Q: The target is the cellobiose-specific IIA component of an Enterococcus PTS system: MENKLVEEDWIIGLILQGGSARSLAMQAIDQASIGQYQQSEALMSQAHEALSIAHDYHSLLTHETIEEAVLPTPLLLMHGQDHLMSAITTIDMADRMILLYRRLDKGGI

The starting binder is a nanobody: QVQLVESGGGLVQAGGSLRLSCAASGFTGPIHLMAWYRQAPGKEREWVAAINERLGITKYADSVKGRFTISRDNAKNTVYLQMNSLKPEDTAVYYCYVDSWGDYWGQGTQVTVSA

Structure prediction before any mutation:
């Protein structure tokens, strides 16, 4: 099992990048709420990049976990998967909330 | 549309080599993983090798370490499996797999290793 310690680093990467993606998306919503749409778009771009990297780690781990019964930290992998799912949902909702703020500003109602 | 086009399978004698290719096209988002799986008759499909280019990571099943090499060429979205020192137990249908916010599978290419 030559990659056991490396797999723990990948799980940590999944957790950190998933958490970062979620945090950046929340910050992007905050910027849109005060009309700072250029900054909001920059933050969403960073959130998508962090999410993409989190997915890289998850994809690598899925093959190893399923095929080789890697057991040193199965709960930690579940935690990382929870972070990834939370980040995906948060980014999806953030996109919609930012569009809503833009529509409210453009409508000038 | 997404397309995975596999090639390079065939019949080879034990101890020989083959190089499989998989050209991936039609993906609109990032490719997170490219991999090879195989399935021998009457057995479950099993993972063989995987590559993530962004992180610079390659991984191999224990049964093929030191004999098989997964790589991508300079052209994007084409993955190779160089199979050396082939054994009769490597006989299987080999499937290309891509993870790009979804699971994508090729149709498979037959590799047969005769004694």
């Amino acid at each position: 099992m030559e990659n056991k310690l490396v797999e723990e680093d990948w799980i940590i990467g999944l957790i950190l990048q998933g958490g970062s993606a979620r945090s950046l998306a929340m910050q992007a919503i905050d910027q849109a709420s005060i009309g700072q749409y250029q900054q909001s778009e920059a933050l969403m771009s960073q959130a998508h990049e962090a999410l993409s990297i989190a997915h890289d780690y998850h994809s690598l781990l899925t093959h190893e976990t399923i095929e080789e019964a890697v057991l040193p930290t199965p709960l930690l992998l579940m935690h990382g998967q929870d972070h990834l799912m939370s980040a995906i949902t948060t980014i999806d909702m953030a996109d919609r909330m930012i569009l809503l703020y833009r529509r409210l500003d453009k409508g000038g109602i | 549309q997404v397309q995975l086009v596999e090639s390079g399978g065939g019949l080879v004698q034990a101890g020989g080599s083959l190089r499989l290719s998989c050209a991936a096209s039609g993906f609109t988002g990032p490719i997170h993983l490219m991999a090879w799986y195989r399935q021998a008759p009457g057995k479950e499909r099993e993972w063989v090798a995987a590559i993530n280019e962004r992180l610079g990571i390659t991984k191999y099943a224990d049964s093929v370490k030191g004999r098989f090499t997964i790589s991508r060429d300079n052209a994007k979205n084409t993955v190779y499996l160089q199979m050396n020192s082939l054994k009769p137990e490597d006989t299987a249908v080999y499937y290309c797999y891509v993870d790009s916010w979804g699971d994508y599978w090729g149709q498979g290419t037959q590799v047969t290793v005769s004694a």

Where do they meet?

A: Mainly along the target's helix from Ser52 to Leu60 and the following loop, with Trp10 and Ile88 at the edges. Numbering runs sequentially along each chain, without an antibody scheme. All structures and binding effects here are computed, not measured.

Q: Would you keep or drop a binder with p.Arg54Tyr+p.Ile57Leu, both in CDR2?

A: Drop it; predicted binding suffers badly, and no reliable pose emerges. Binder Arg54 forms salt bridges with target Glu49 and Asp56 and hydrogen-bonds to target Ser52, while binder Ile57 rests against target Trp10 and Leu60. Losing the charge is the likelier cause, but the mutations aren't separated.

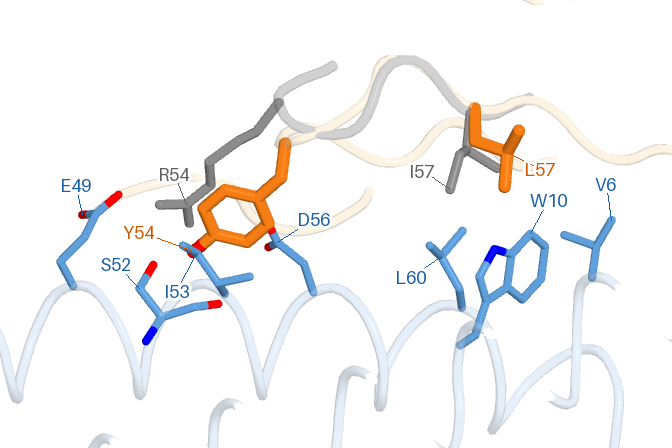
p.Arg54Tyr+p.Ile57Leu laid onto the earlier pose near target Trp10, Glu49 and Asp56, with old side chains gray, new ones orange and target residues blue. In every panel, a dashed line is a polar contact in that particular model; the text follows the consensus of the predictions, so the two can differ.

Q: What happens to binding with p.Pro30Ile+p.His32Asn+p.Asn52Ser+p.Asp103Glu?

A: It probably deteriorates sharply, and the modelled pose is uncertain. Binder Pro30 only grazes the target and Asp103 makes no lasting contact. His32 in CDR1 and Asn52 in CDR2 both hydrogen-bond to target Asp56, so shortening them together may leave that acid poorly partnered.

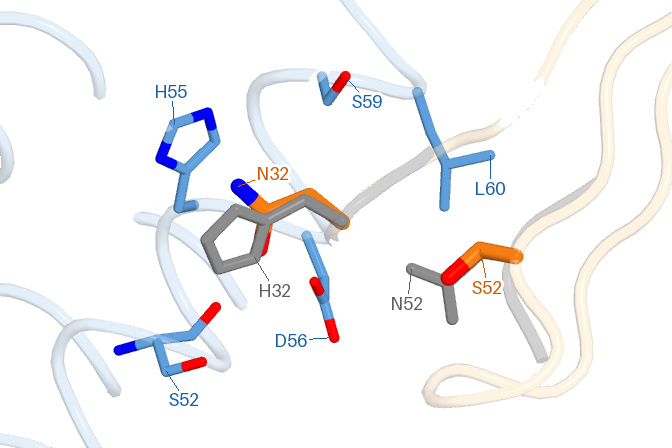
p.His32Asn+p.Asn52Ser laid onto the earlier pose near target Ser52, His55 and Asp56.

Q: How does p.Arg54Lys compare with the working design in affinity?

A: It is predicted to fall far short, with no dependable pose. Lysine keeps the positive charge, so charge alone seems insufficient. Arginine's longer reach and forked tip may let it engage several target groups at once.

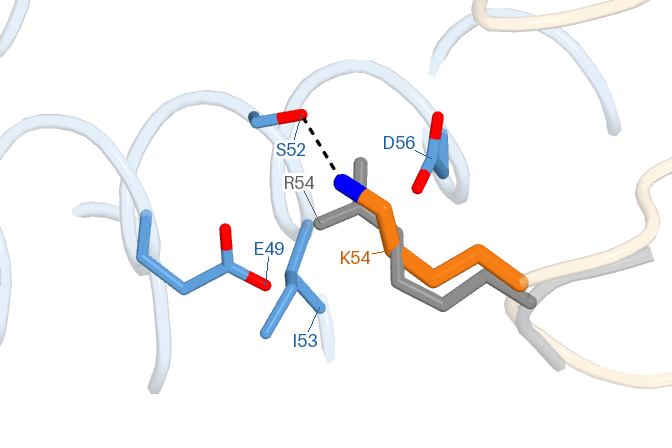
p.Arg54Lys beside target Glu49, Ser52 and Asp56.

Q: Consider p.Arg54His. Does it raise, lower or preserve binding?

A: It lowers predicted binding greatly and leaves the placement unresolved. Histidine is shorter and mostly neutral, so it presumably cannot replace arginine's salt bridges.

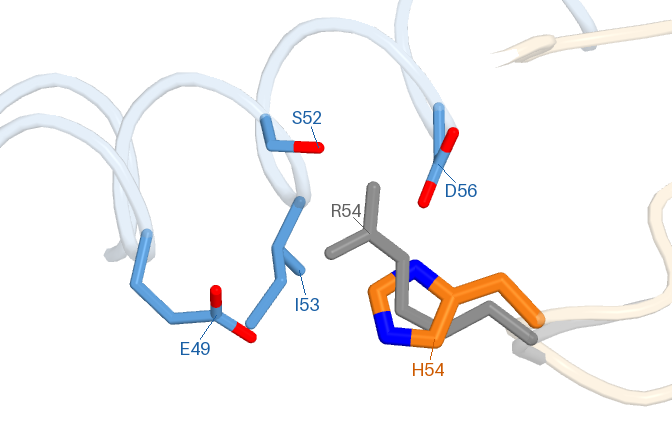
p.Arg54His beside target Glu49, Ile53 and Asp56.

Q: Does p.Lys59Thr, in CDR2, weaken or strengthen the grip?

A: Neither; the predicted grip is essentially unchanged, so the working design stays. Binder Lys59 lies against target Trp10, pairs with Glu64 and hydrogen-bonds to the Leu60 backbone. Threonine loses the backbone bond but still touches Trp10 and hydrogen-bonds to Glu64, which apparently suffices.

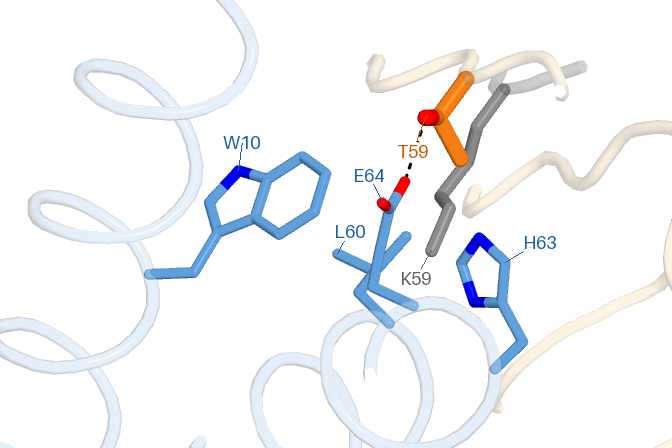
p.Lys59Thr beside target Trp10, Leu60 and Glu64.

Q: Does p.Arg54Met+p.Asp99Arg give the target a stronger partner?

A: No, a much weaker one by prediction, without a credible pose. Methionine removes the binder's charge at 54. In CDR3, Asp99 hydrogen-bonds to target His55 and Ser59, and arginine puts a bulky donor where an acceptor was. Either change could be responsible.

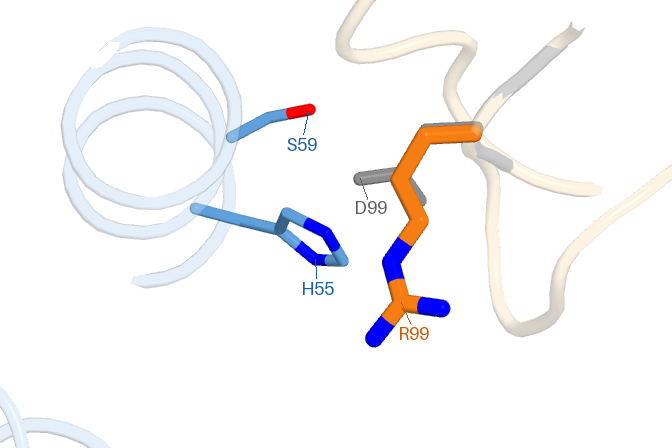
p.Asp99Arg laid onto the earlier pose near target His55 and Ser59.

Q: Would you keep or drop p.Lys59Leu?

A: Drop it; predicted binding falls steeply, and the pose becomes unreliable. Leucine could cover target Trp10 but cannot hydrogen-bond to Glu64. Since threonine is tolerated, this position seems to need a polar group more than a charge.

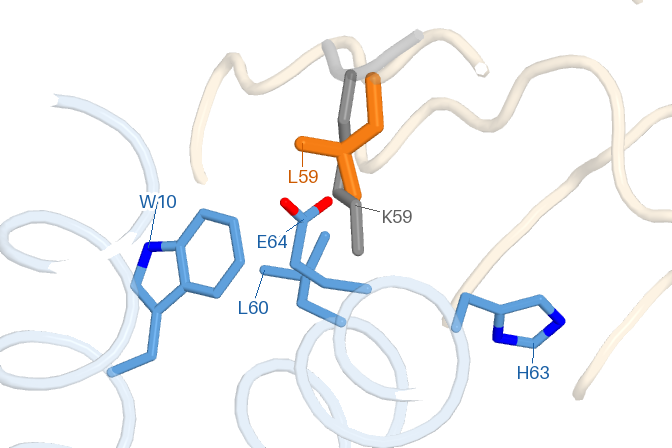
p.Lys59Leu beside target Trp10 and Glu64.

Q: What happens when the binder carries p.Asp99Thr?

A: Binding probably deteriorates severely, with no clear docking position. A single neutral hydroxyl is likely a poor substitute for a carboxylate that reaches both target His55 and Ser59.

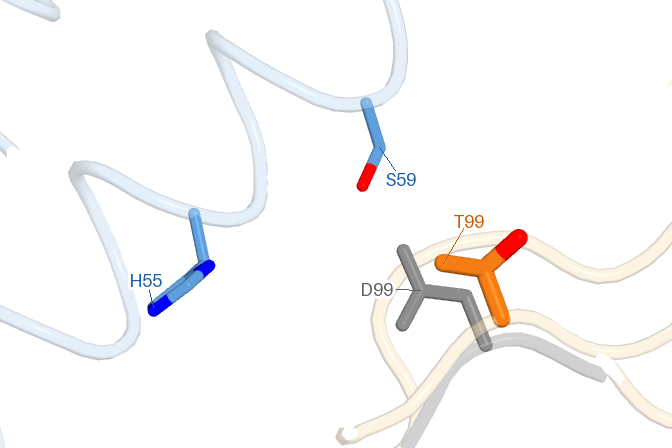
p.Asp99Thr beside target His55 and Ser59.

Q: How does p.His32Ser+p.Arg54Leu+p.Lys59Phe+p.Tyr97Ser compare with the working design?

A: Its predicted affinity falls far short, and no trustworthy pose appears. Three polar contact residues are replaced, along with the CDR3 Tyr97 ring that lies against target His63. The loss can't be pinned on any one mutation.

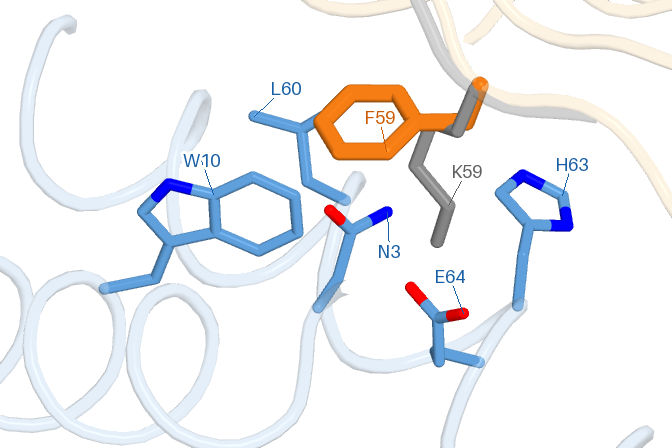
p.Lys59Phe laid onto the earlier pose near target Trp10, Leu60 and Glu64.

Q: Consider p.Asn52Val+p.Glu53Tyr, in CDR2. What does it do to binding?

A: It lowers predicted binding sharply, leaving the pose in doubt. Binder Asn52 touches target Leu60 and hydrogen-bonds to Asp56, a bond valine's side chain cannot make. Binder Glu53 has no stable contact, though a tyrosine there could also contribute.

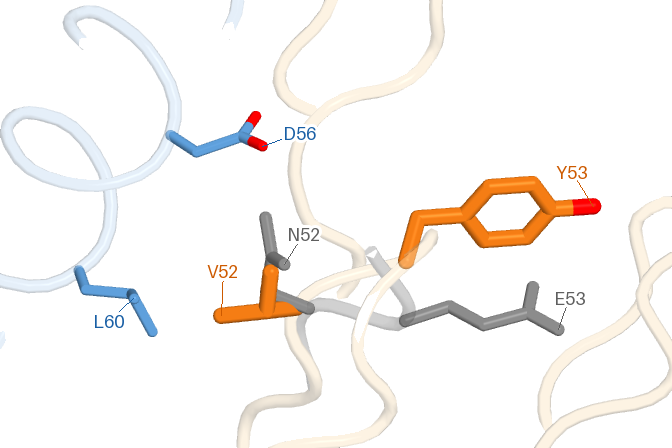
p.Asn52Val+p.Glu53Tyr laid onto the earlier pose near target Asp56 and Leu60.

Q: Does p.Leu55Thr weaken or strengthen the grip?

A: It is predicted to weaken it, less drastically, though again without a firm pose. Binder Leu55, in CDR2, nestles against target Asp56 and Tyr57. The smaller, more polar threonine probably covers that surface less well.

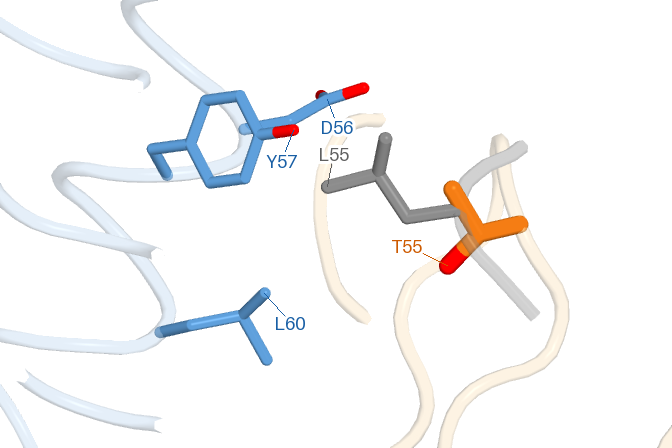
p.Leu55Thr laid onto the earlier pose near target Asp56 and Tyr57.

Q: Does p.Pro30Thr+p.Met34Glu, in CDR1, make a stronger partner?

A: Yes, a stronger one by prediction, and it becomes the working design. Their own contacts don't explain it: binder position 30 still only brushes target Ser52, and 34 still makes no lasting contact. New hydrogen bonds appear elsewhere, from binder His32 to target His55, and from binder Tyr37 and Arg54 to the backbones of target His63 and Ser52, respectively. The loop may settle differently.

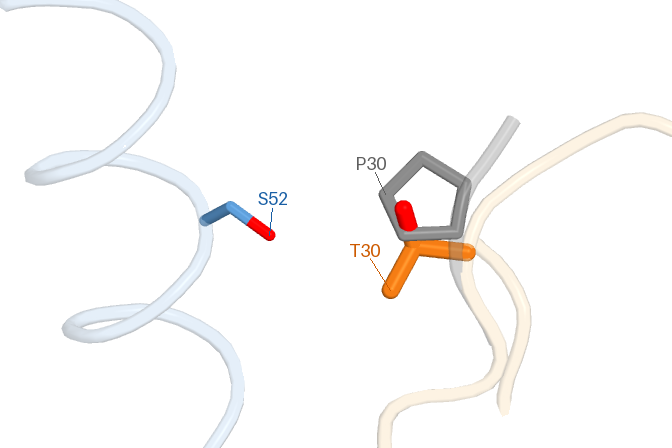
p.Pro30Thr beside target Ser52.

Q: Would you keep or drop p.His32Asn on this background?

A: Drop it; predicted binding suffers heavily, with no convincing pose. Binder His32 packs against target Ser52 and His55 and hydrogen-bonds to His55, Asp56 and the Ser52 backbone. Asparagine is polar too, but probably lacks the ring's reach and packing surface.

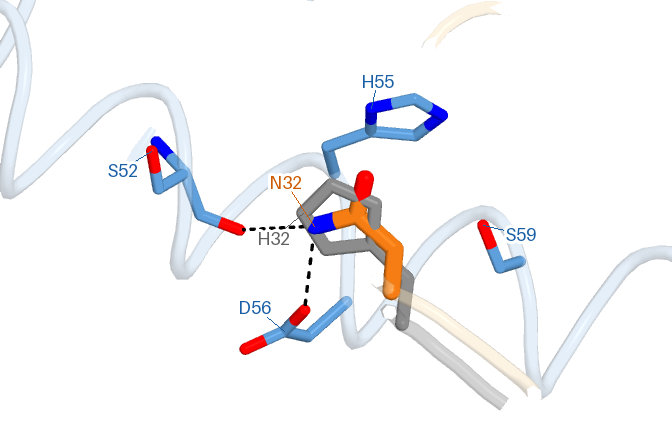
p.His32Asn beside target Ser52, His55 and Asp56.

Q: What happens with p.Arg54Leu alone?

A: Binding probably deteriorates greatly, and the placement is uncertain. Leucine offers nothing polar to target Glu49, Ser52 or Asp56. Like the other replacements, it suggests this spot needs arginine's charge and shape together.

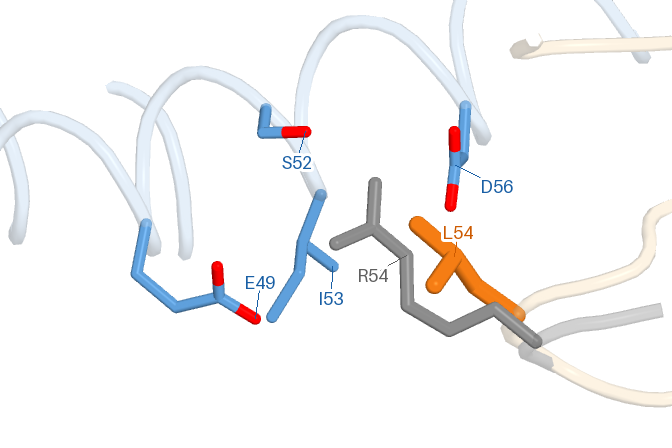
p.Arg54Leu laid onto the earlier pose near target Glu49, Ser52 and Asp56.

Q: How does p.Leu33Gly, in CDR1, compare with the working design?

A: It is predicted to outperform it, and is carried forward. Binder Leu33 packs against target Ser59, Leu60 and His63, whereas glycine merely skims Ser59. Yet binder Tyr37 now hydrogen-bonds to the target His63 side chain instead of its backbone, binder Lys59 bonds to that backbone, and binder Trp47 meets target Thr65. Binder Arg54 loses its bonds to target Glu49 and the Ser52 backbone. Removing bulk may let the target's loop sit closer.

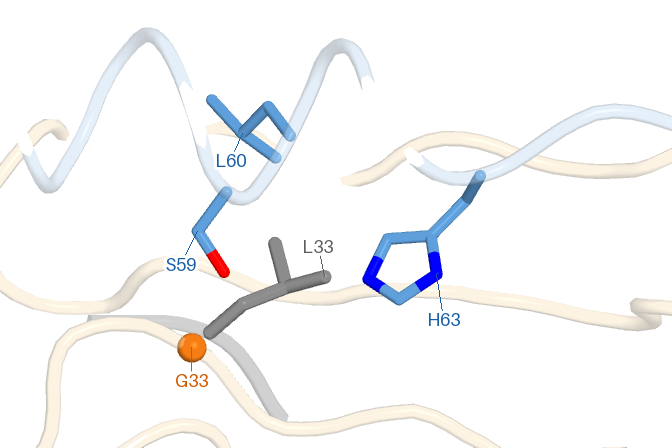
p.Leu33Gly beside target Ser59, Leu60 and His63.

Q: Consider p.Gly29Ser+p.Ile57Leu+p.Thr58Val+p.Asp103Glu. Does it raise, lower or preserve binding?

A: It raises predicted binding, and all four mutations are kept. Binder Leu57 packs against target Trp10 and Leu60 as isoleucine did, and Val58 newly grazes Trp10. Binder positions 29 and 103 make no sustained contact before or after. A snugger nonpolar fit is plausible, but no single mutation can take the credit.

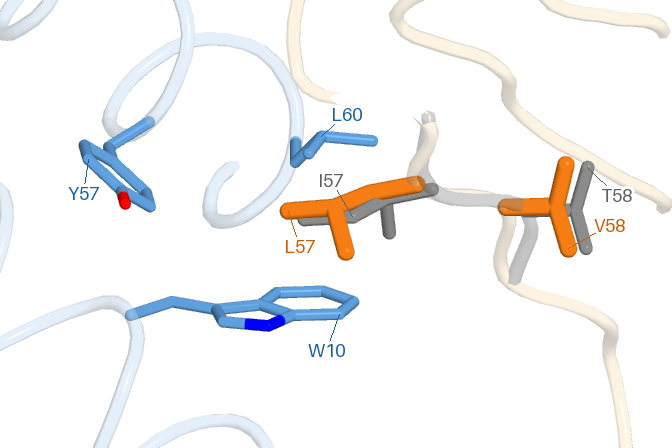
p.Ile57Leu+p.Thr58Val beside target Trp10, Tyr57 and Leu60.

Q: Which design is best overall?

A: That last one, carrying p.Gly29Ser+p.Pro30Thr+p.Leu33Gly+p.Met34Glu+p.Ile57Leu+p.Thr58Val+p.Asp103Glu. It is predicted to bind far better than the start, with moderate confidence in the interface.

Its sequence is: QVQLVESGGGLVQAGGSLRLSCAASGFTSTIHGEAWYRQAPGKEREWVAAINERLGLVKYADSVKGRFTISRDNAKNTVYLQMNSLKPEDTAVYYCYVDSWGEYWGQGTQVTVSA

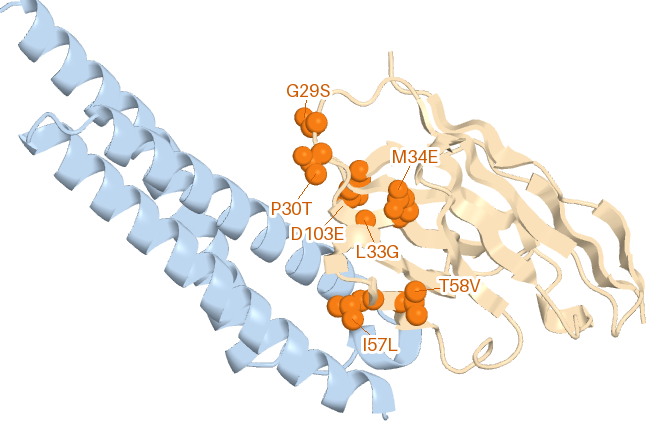
The final complex, with the target pale blue, the binder pale orange and side chains differing from the start as orange spheres.

Q: What does this target want from a binder?

A: The predictions favor a polar network on the target's helix: binder His32, Asn52 and Arg54 around target Asp56, and binder Asp99 facing target His55 and Ser59. Nonpolar side chains flank it, with binder Leu55 on target Tyr57, Leu57 on target Trp10 and Leu60, and Trp101 on target His55 and Ile88.

They also favor glycine at binder position 33, with binder Tyr37, Trp47 and Tyr97 around target His63. Binder position 59 appears to need a polar side chain; its lysine ends up paired with target Glu7.

They argue against replacing binder Arg54, even with lysine, against shortening His32, Leu55 or Asp99, and against a purely hydrophobic side chain at 59.